A minibinder for a PqqD family protein

The target is a PqqD family protein from Betaproteobacteria, and the sequence used here may be one domain of it.

Target sequence: MKVSIPDSVLSTELHDEGVLLNLETGEYFGLDGVGMEMWKLLRANGDVGAARAALLEQYDVAEDVLAKDLDELIAKLAERKLLVVADE

Starting minibinder, 92 residues: NKKKKEKKKRKYIALTLTKDGKVIIEEVEEEEGSLSRNFNGFGFYEDIKDPKLRKKIKKYKKLLLNQAKEKGYPQYIEKVDKNFEIVLNYLQ

Here is the predicted structure of the unmutated complex.
Amino acid sequence: MKVSIPDSVLSTELHDEGVLLNLETGEYFGLDGVGMEMWKLLRANGDVGAARAALLEQYDVAEDVLAKDLDELIAKLAERKLLVVADE
Amino acid sequence: NKKKKEKKKRKYIALTLTKDGKVIIEEVEEEEGSLSRNFNGFGFYEDIKDPKLRKKIKKYKKLLLNQAKEKGYPQYIEKVDKNFEIVLNYLQ
């Protein structure tokens, strides 16, 4: 599964937290440190499978817990037009 | 060395900016079993009275307004500035 980040989405990070802003909607969306890491991996590399693999290398967490959490974040970000899921 | 997430619940402050320009502040418990957390608006672990929170909001404002100006979205600059000022006034 592939995702992309629209150019209208701004992000910034302070310490272990961050915020996303969609300039076209004017809405803010906040992330904790783990959420910001997920965001940065999705932004740097639009392959969700690759992002999940990288996160499993960073965090001591069960694969099914990580996959569920990442998929839920992607769904919320897509709902708010903070990322686009590509069908290929 | 993999990072391990603690399993006990934590509380955080969710600060939501509504479409009609209101600020809503709630204390929210983390969902147990989640690896990450996200918020509609801003989320903080700091106490609402912690002066570090106000500093953090000022820094977010500066960074986001600079990015909005660089990308050429002037129609949102005033709204972003106003929304941050509402939050900062609440936190004073």

The structures and the outcomes described below were all computed, by predicting each complex and scoring its interface, and nothing was measured in the laboratory.

The first variant carried K3H, in the loop near the start of the binder, and it came out level with the template in the prediction. Lys3 had paired through its backbone with Gln58 and Asp60 of the target and lain against Tyr59. His3 kept the pairing with Gln58 and the contact with Tyr59, but lost the link to Asp60. Much of this contact runs through the backbone, which may be why the side chain mattered little. The starting design remained the template.

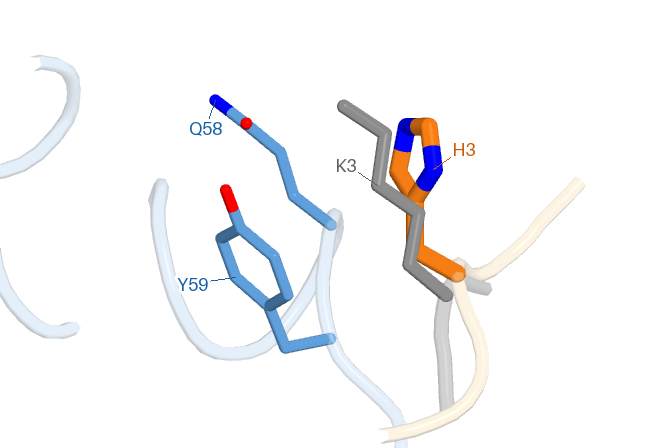
K3H up close, with Gln58 and Tyr59 of the target; the old side chain is gray, the new one orange and the target's residues blue. Here and below, any dashes link polar atoms that lie close in one sampled model; only those that persist from model to model count as bonds in the text.

Next came K71W, on the binder's first helix. This variant fell far behind in the prediction. Lys71 had used its side chain to hydrogen-bond to the backbone of the target's Asp7, while also resting on Leu10. With Trp71 the model no longer settled on a reliable placement of the binder, so there are no new contacts to compare. A likely factor is that the bulky, uncharged tryptophan cannot replace a lysine beside an acidic residue. The template was unchanged.

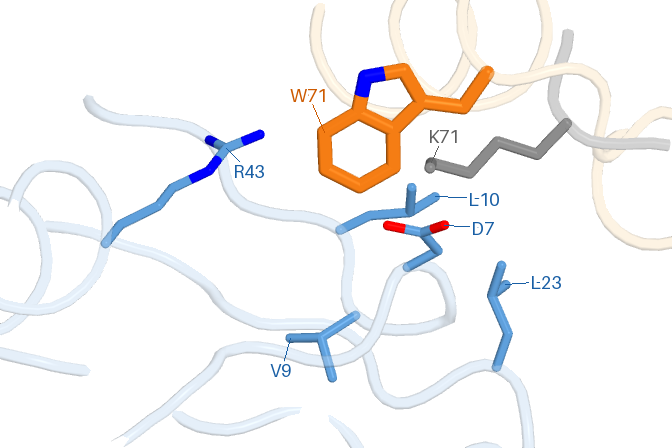
K71W up close, with Asp7, Val9, Leu10, Leu23 and Arg43 of the target.

L35K changed a loop residue, and the variant came out behind. Leu35 had sat among Val34, Met38, Val61, Leu66 and Asp69 of the target, with its backbone hydrogen-bonded to Asp69. Lys35 kept only the contact with Val34. Nearby, the binder's Lys3 lost its hold on Tyr59 and its backbone pairing with Asp60, and Ser36 moved off Val34. The probable reason is that a charged side chain is a poor match for a largely greasy pocket. Leu35 stayed.

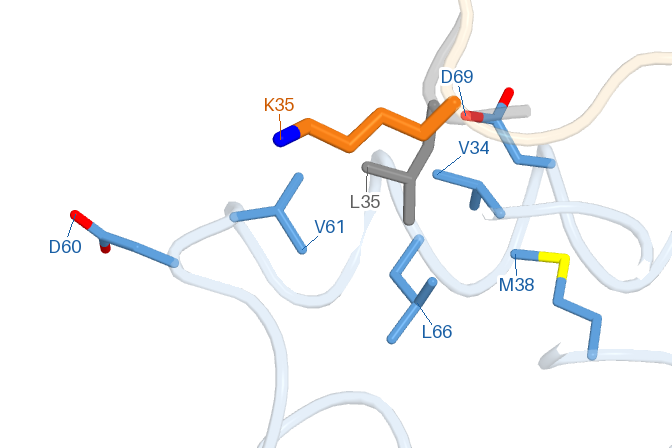
L35K up close, with Val34, Met38, Asp60, Val61, Leu66 and Asp69 of the target.

With G43V, on the binder's fourth strand, the prediction could not separate variant from template. Gly43 had made only slight contact with the target's Glu17. Val43 leaned on Gly30 instead, and the binder's Asn38 picked up a contact with Leu73. These small gains brought no visible benefit, perhaps because the added side chain found little to bury against. The glycine was kept.

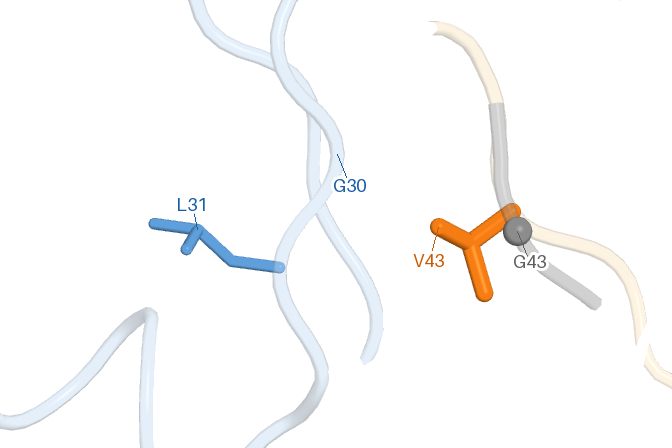
G43V up close, with Gly30 and Leu31 of the target.

N83D, on the binder's second helix, came out ahead and became the new template. Asn83 had only grazed the target's Tyr28, whereas Asp83 packed against it and formed a hydrogen bond with it. Lys79, on the same helix, gained a side-chain hydrogen bond to the backbone of Gly26, and Asn38 reached Leu73. One contact was lost, between the binder's Tyr76 and Glu24. The gain plausibly reflects how well a carboxylate pairs with a tyrosine hydroxyl.

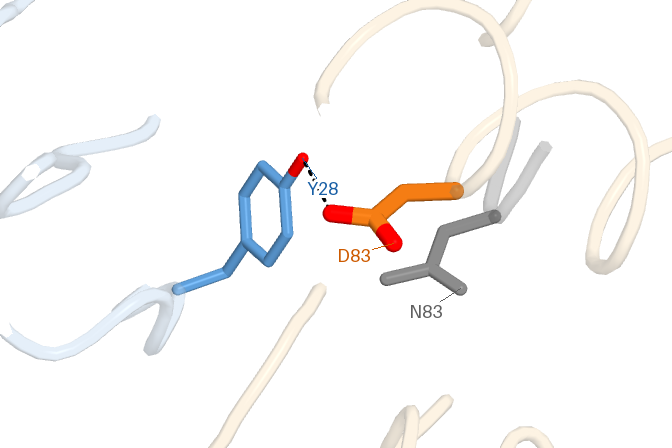
N83D up close, with Tyr28 of the target.

Y73K was then made in the loop between the binder's two helices, and this variant too came out ahead, so it replaced the template. At the position itself, contacts were lost: Tyr73 had hydrogen-bonded through its side chain to the backbone of Asp7 and lain on Leu23, while Lys73 held nothing steadily. Elsewhere, the binder's Lys71 formed a salt bridge with Asp7, Leu64 reached Tyr28, and Glu46 no longer sat close to the like-charged Glu17. A second positive charge near Asp7 may have helped, though the contacts explain the result only in part.

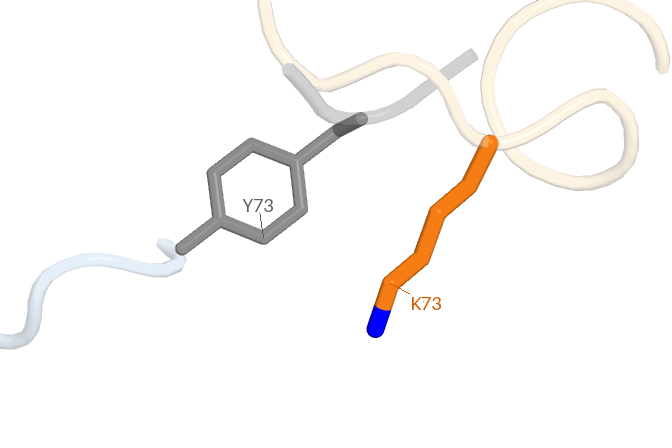
Y73K up close, with the old binder laid onto the new pose and no target residue close enough to be drawn.

Y12P altered a loop residue, and the variant came out ahead in the prediction, giving another new template. Neither Tyr12 nor Pro12 held any steady contact with the target, and the one recorded change at the interface was a loss, between the binder's Leu64 and Tyr28. The contacts therefore do not explain the improvement. Proline restricts the backbone, so the effect may lie within the binder itself, but that is only a guess.

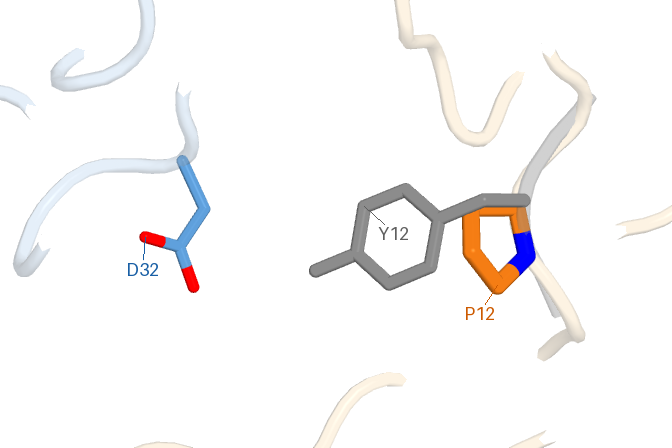
Y12P up close, with Asp32 of the target.

The following mutation was L64Q, in the middle of the first helix, and it left the variant far behind. Leu64 had packed against Leu10 and Thr12 of the target. With Gln64, the predicted complex lost its dependable arrangement, and no contacts can be read from it. Placing a polar amide where a greasy side chain had been buried probably weakened this part of the interface. Leu64 was retained.

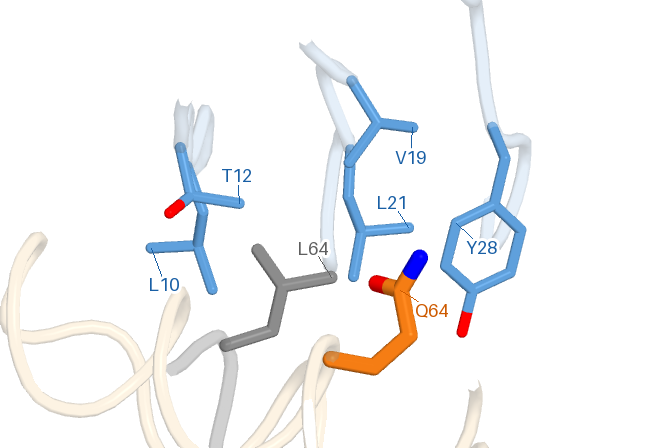
L64Q up close, laid onto the earlier design's pose, with Leu10, Thr12, Val19, Leu21 and Tyr28 of the target.

N40V, on the binder's third strand, came out behind. Asn40 had hydrogen-bonded to the target's Arg80. Val40 packed on Arg80 and Phe29, so it made more surface contact but could not form the hydrogen bond. Ser36 of the binder also lost a hydrogen bond to Asp69. It seems that greasy contact did not repay the loss of a polar partner for the arginine. The template stood.

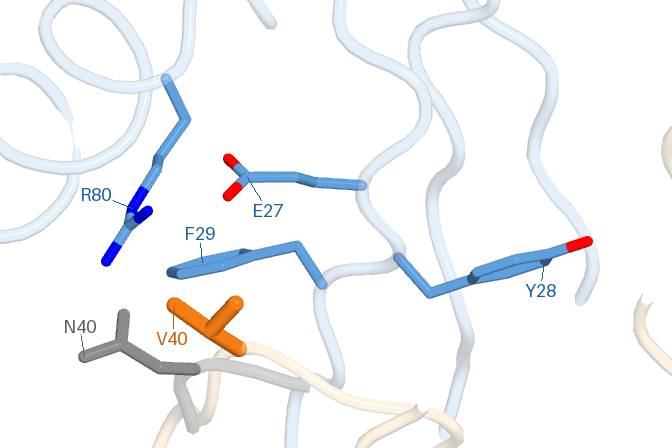
N40V up close, with Glu27, Tyr28, Phe29 and Arg80 of the target.

For S36V, in the loop beside Leu35, the prediction again put the variant behind. Ser36 had hydrogen-bonded to Asp69 through both its backbone and its side chain, and had touched Val34 and Met38. Val36 packed on Gly35 and Met38 but made neither hydrogen bond. The binder's Leu35 gained Leu66 and its Phe39 gained Leu31, while Asn38 lost its hydrogen bond to Lys76. Valine has no hydroxyl to offer Asp69, which may account for much of the deficit. Ser36 stayed.

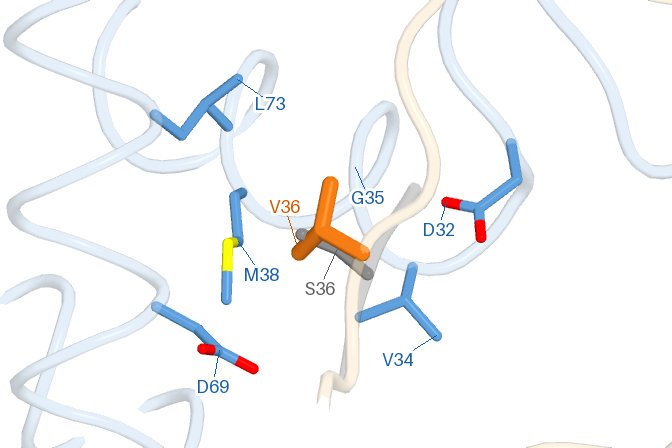
S36V up close, with Asp32, Val34, Gly35, Met38, Asp69 and Leu73 of the target.

K79L, on the second helix, dropped the variant far behind. In the template of that moment Lys79 made only slight contact with Gly26 of the target, yet with Leu79 the model found no trustworthy placement for the binder. So large a fall is not explained by so light a contact. Losing a positive charge from the helix may have played a part, but the contacts cannot show it. The lysine was kept.

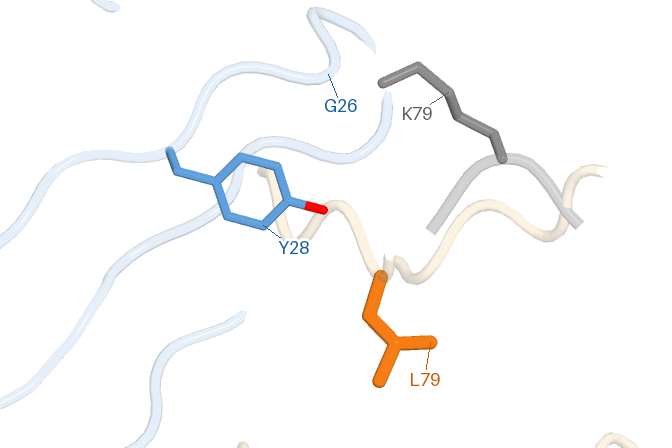
K79L up close, laid onto the earlier design's pose, with Gly26 and Tyr28 of the target.

R37L, in the loop leading into the third strand, also came out far behind. Arg37 had paired with Asp32 backbone to backbone, made a further hydrogen bond to it from its own backbone, and packed against it. Leu37 gave all this up and lay on Leu73. The binder's Phe39 and Tyr60 gained contacts, but Ser36 lost Val34, Met38 and its backbone hydrogen bond to Asp69. A leucine offers no charge to complement Asp32, which is a likely part of the cost. The template held.

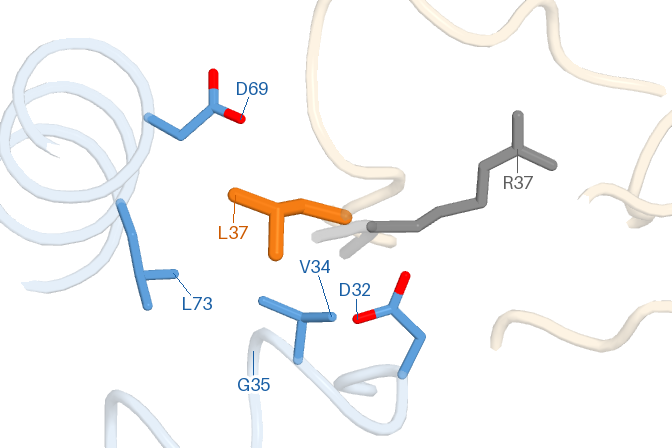
R37L up close, with Asp32, Val34, Gly35, Asp69 and Leu73 of the target.

On the third strand, F39L was another mutation that put its variant far behind. Phe39 had paired through its backbone with Gly30 of the target and packed on it. Leu39 kept the pairing but not the packing, and the binder's Phe42 came away from Val19. The smaller, non-aromatic side chain probably covers this strand less well. Phe39 remained.

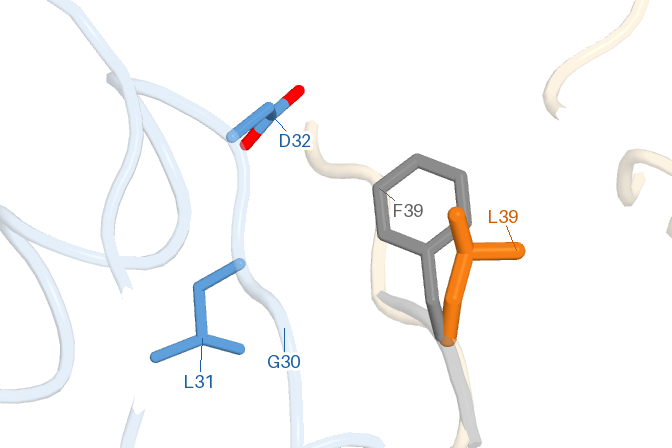
F39L up close, with Gly30, Leu31 and Asp32 of the target.

S34H, in the loop before Leu35, finished level with the template. Ser34 had scarcely met Asp69, while His34 packed on it and hydrogen-bonded to Glu72. In exchange, the binder's Leu35 lost its packing on Asp69. The new polar contacts may simply have been offset by that loss. The serine was kept.

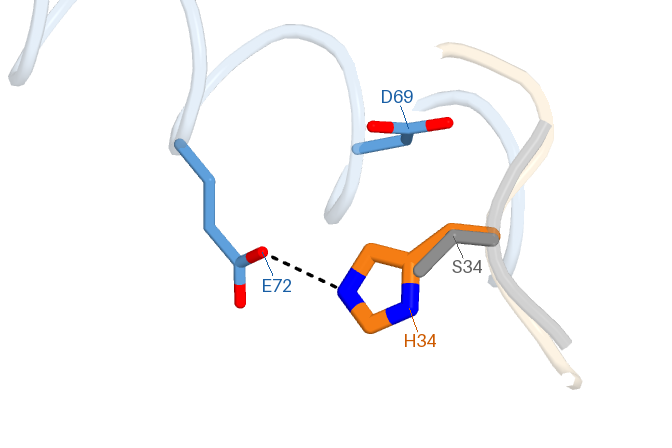
S34H up close, with Asp69 and Glu72 of the target.

G41M, at the turn between the third and fourth strands, came out behind in the prediction. Gly41 had paired through its backbone with Tyr28 and Gly30. Met41 packed on Tyr28 but kept only the pairing with Gly30. The binder's Phe42 also left Tyr28, and Ser36 lost a hydrogen bond to Asp69. A side chain here probably crowds a spot where the bare backbone fits closely. The glycine stayed.

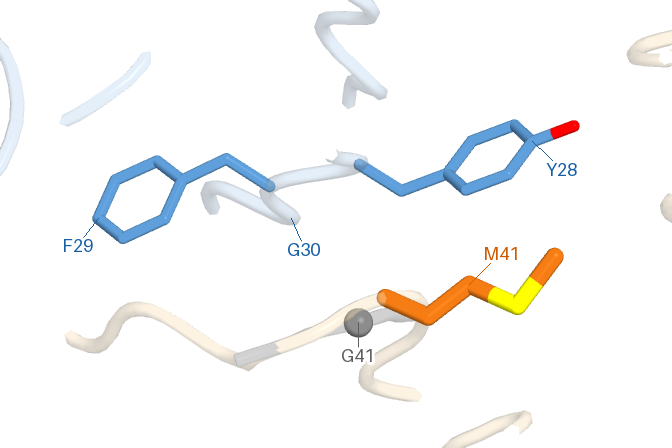
G41M up close, with Tyr28, Phe29 and Gly30 of the target.

The mutation Q67Y, on the first helix, likewise left its variant behind. Gln67 had packed on Leu10 and used its side chain to hydrogen-bond to the backbone of Ser11. Tyr67 still packed on Leu10, but the hydrogen bond was gone, and its loss is the likeliest reason for the result. Gln67 was retained.

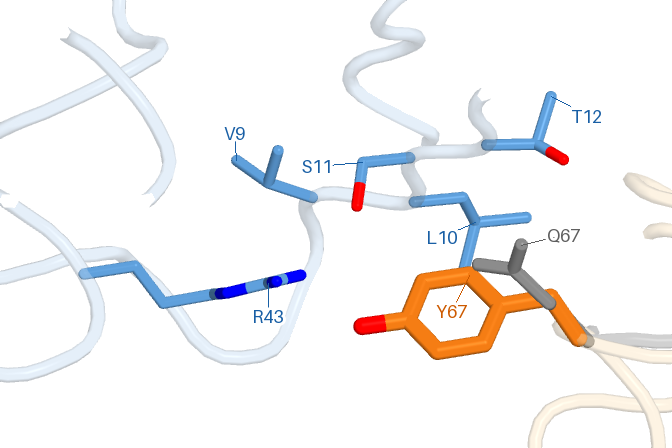
Q67Y up close, with Val9, Leu10, Ser11, Thr12 and Arg43 of the target.

F39I returned to the third strand, and this variant came out behind, though not by the wide margin of F39L. Ile39 kept both the backbone pairing with Gly30 and the packing on it. The binder's Arg37 gained a salt bridge with Asp32, and Phe44 reached Leu31 and Asp32. As with leucine, however, Phe42 lost Val19. Both aliphatic replacements lacked the aromatic ring, which appears to matter here. The template did not change.

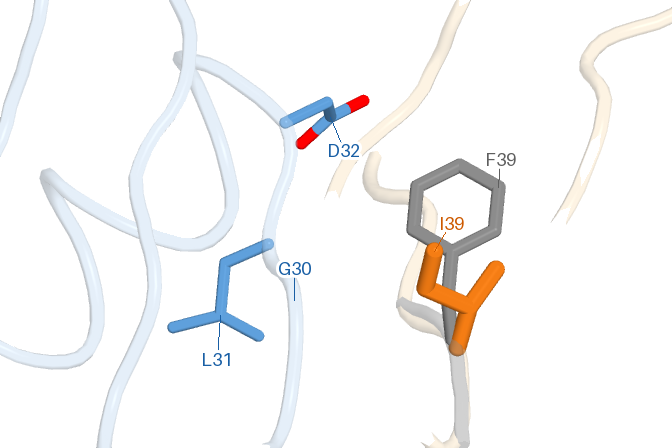
F39I up close, with Gly30, Leu31 and Asp32 of the target.

A68I, on the first helix, came out ahead and became the template. Ala68 had barely reached Leu10 of the target, whereas Ile68 packed on both Leu10 and Leu23. The larger greasy side chain probably buries more of this hydrophobic patch.

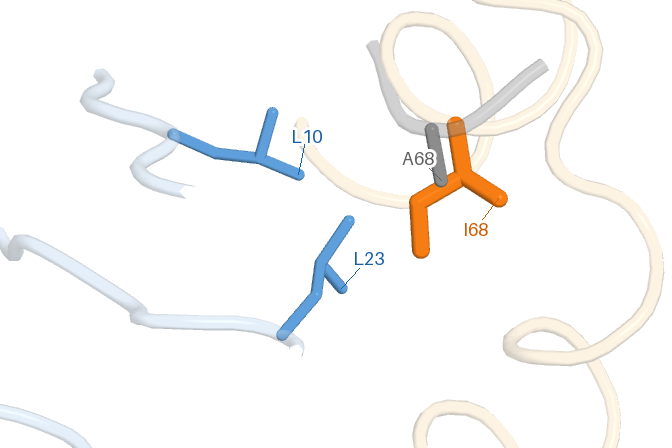
A68I up close, with Leu10 and Leu23 of the target.

That variant was the best of the run, and it came out far ahead of the starting design in the prediction. It carries N83D, Y73K, Y12P and A68I.

Best design: NKKKKEKKKRKPIALTLTKDGKVIIEEVEEEEGSLSRNFNGFGFYEDIKDPKLRKKIKKYKKLLLNQIKEKGKPQYIEKVDKDFEIVLNYLQ

In its predicted complex, Lys71 and Lys73 both form salt bridges with the target's Asp7, Ile68 covers Leu10 and Leu23, and Asp83 holds Tyr28 while Lys79 bonds to the backbone of Gly26.

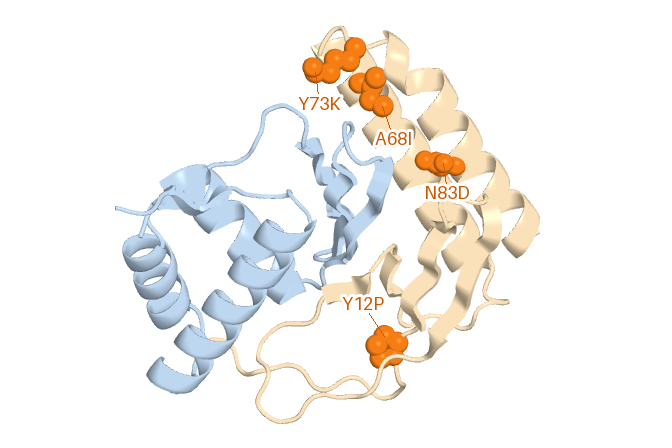
The whole final complex, with the target in pale blue, the binder in pale orange and the side chains that differ from the start as orange spheres.

Taken together, the predictions favor a binder that meets this target with greasy side chains at a few central positions and well-matched polar ones around them. On the first helix, position 64 wants leucine and position 68 a larger aliphatic residue than alanine, both facing Leu10. Gln67 should keep its reach to the backbone of Ser11. Near Asp7, lysine is favored at 71 and 73, and tryptophan at 71 should be avoided.

In the loop before the third strand, Leu35 suits the pocket around Val34 and Met38, where lysine did poorly. Ser36 serves Asp69 better than valine, and Arg37 suits Asp32 better than leucine. On the strand itself, position 39 wants phenylalanine, since both leucine and isoleucine fell behind, and position 40 wants asparagine to meet Arg80. Position 41 is best left as glycine.

On the second helix, aspartate at 83 pairs well with Tyr28, and lysine at 79 should not be exchanged for leucine, although the reason is unclear. Proline at 12 was also favored without an explanation from the contacts. Positions 3, 34 and 43 tolerated the single change tried at each, so they seem less decisive. The commonest thing to avoid is trading a specific hydrogen bond for general greasy contact, as happened at 36 and 40.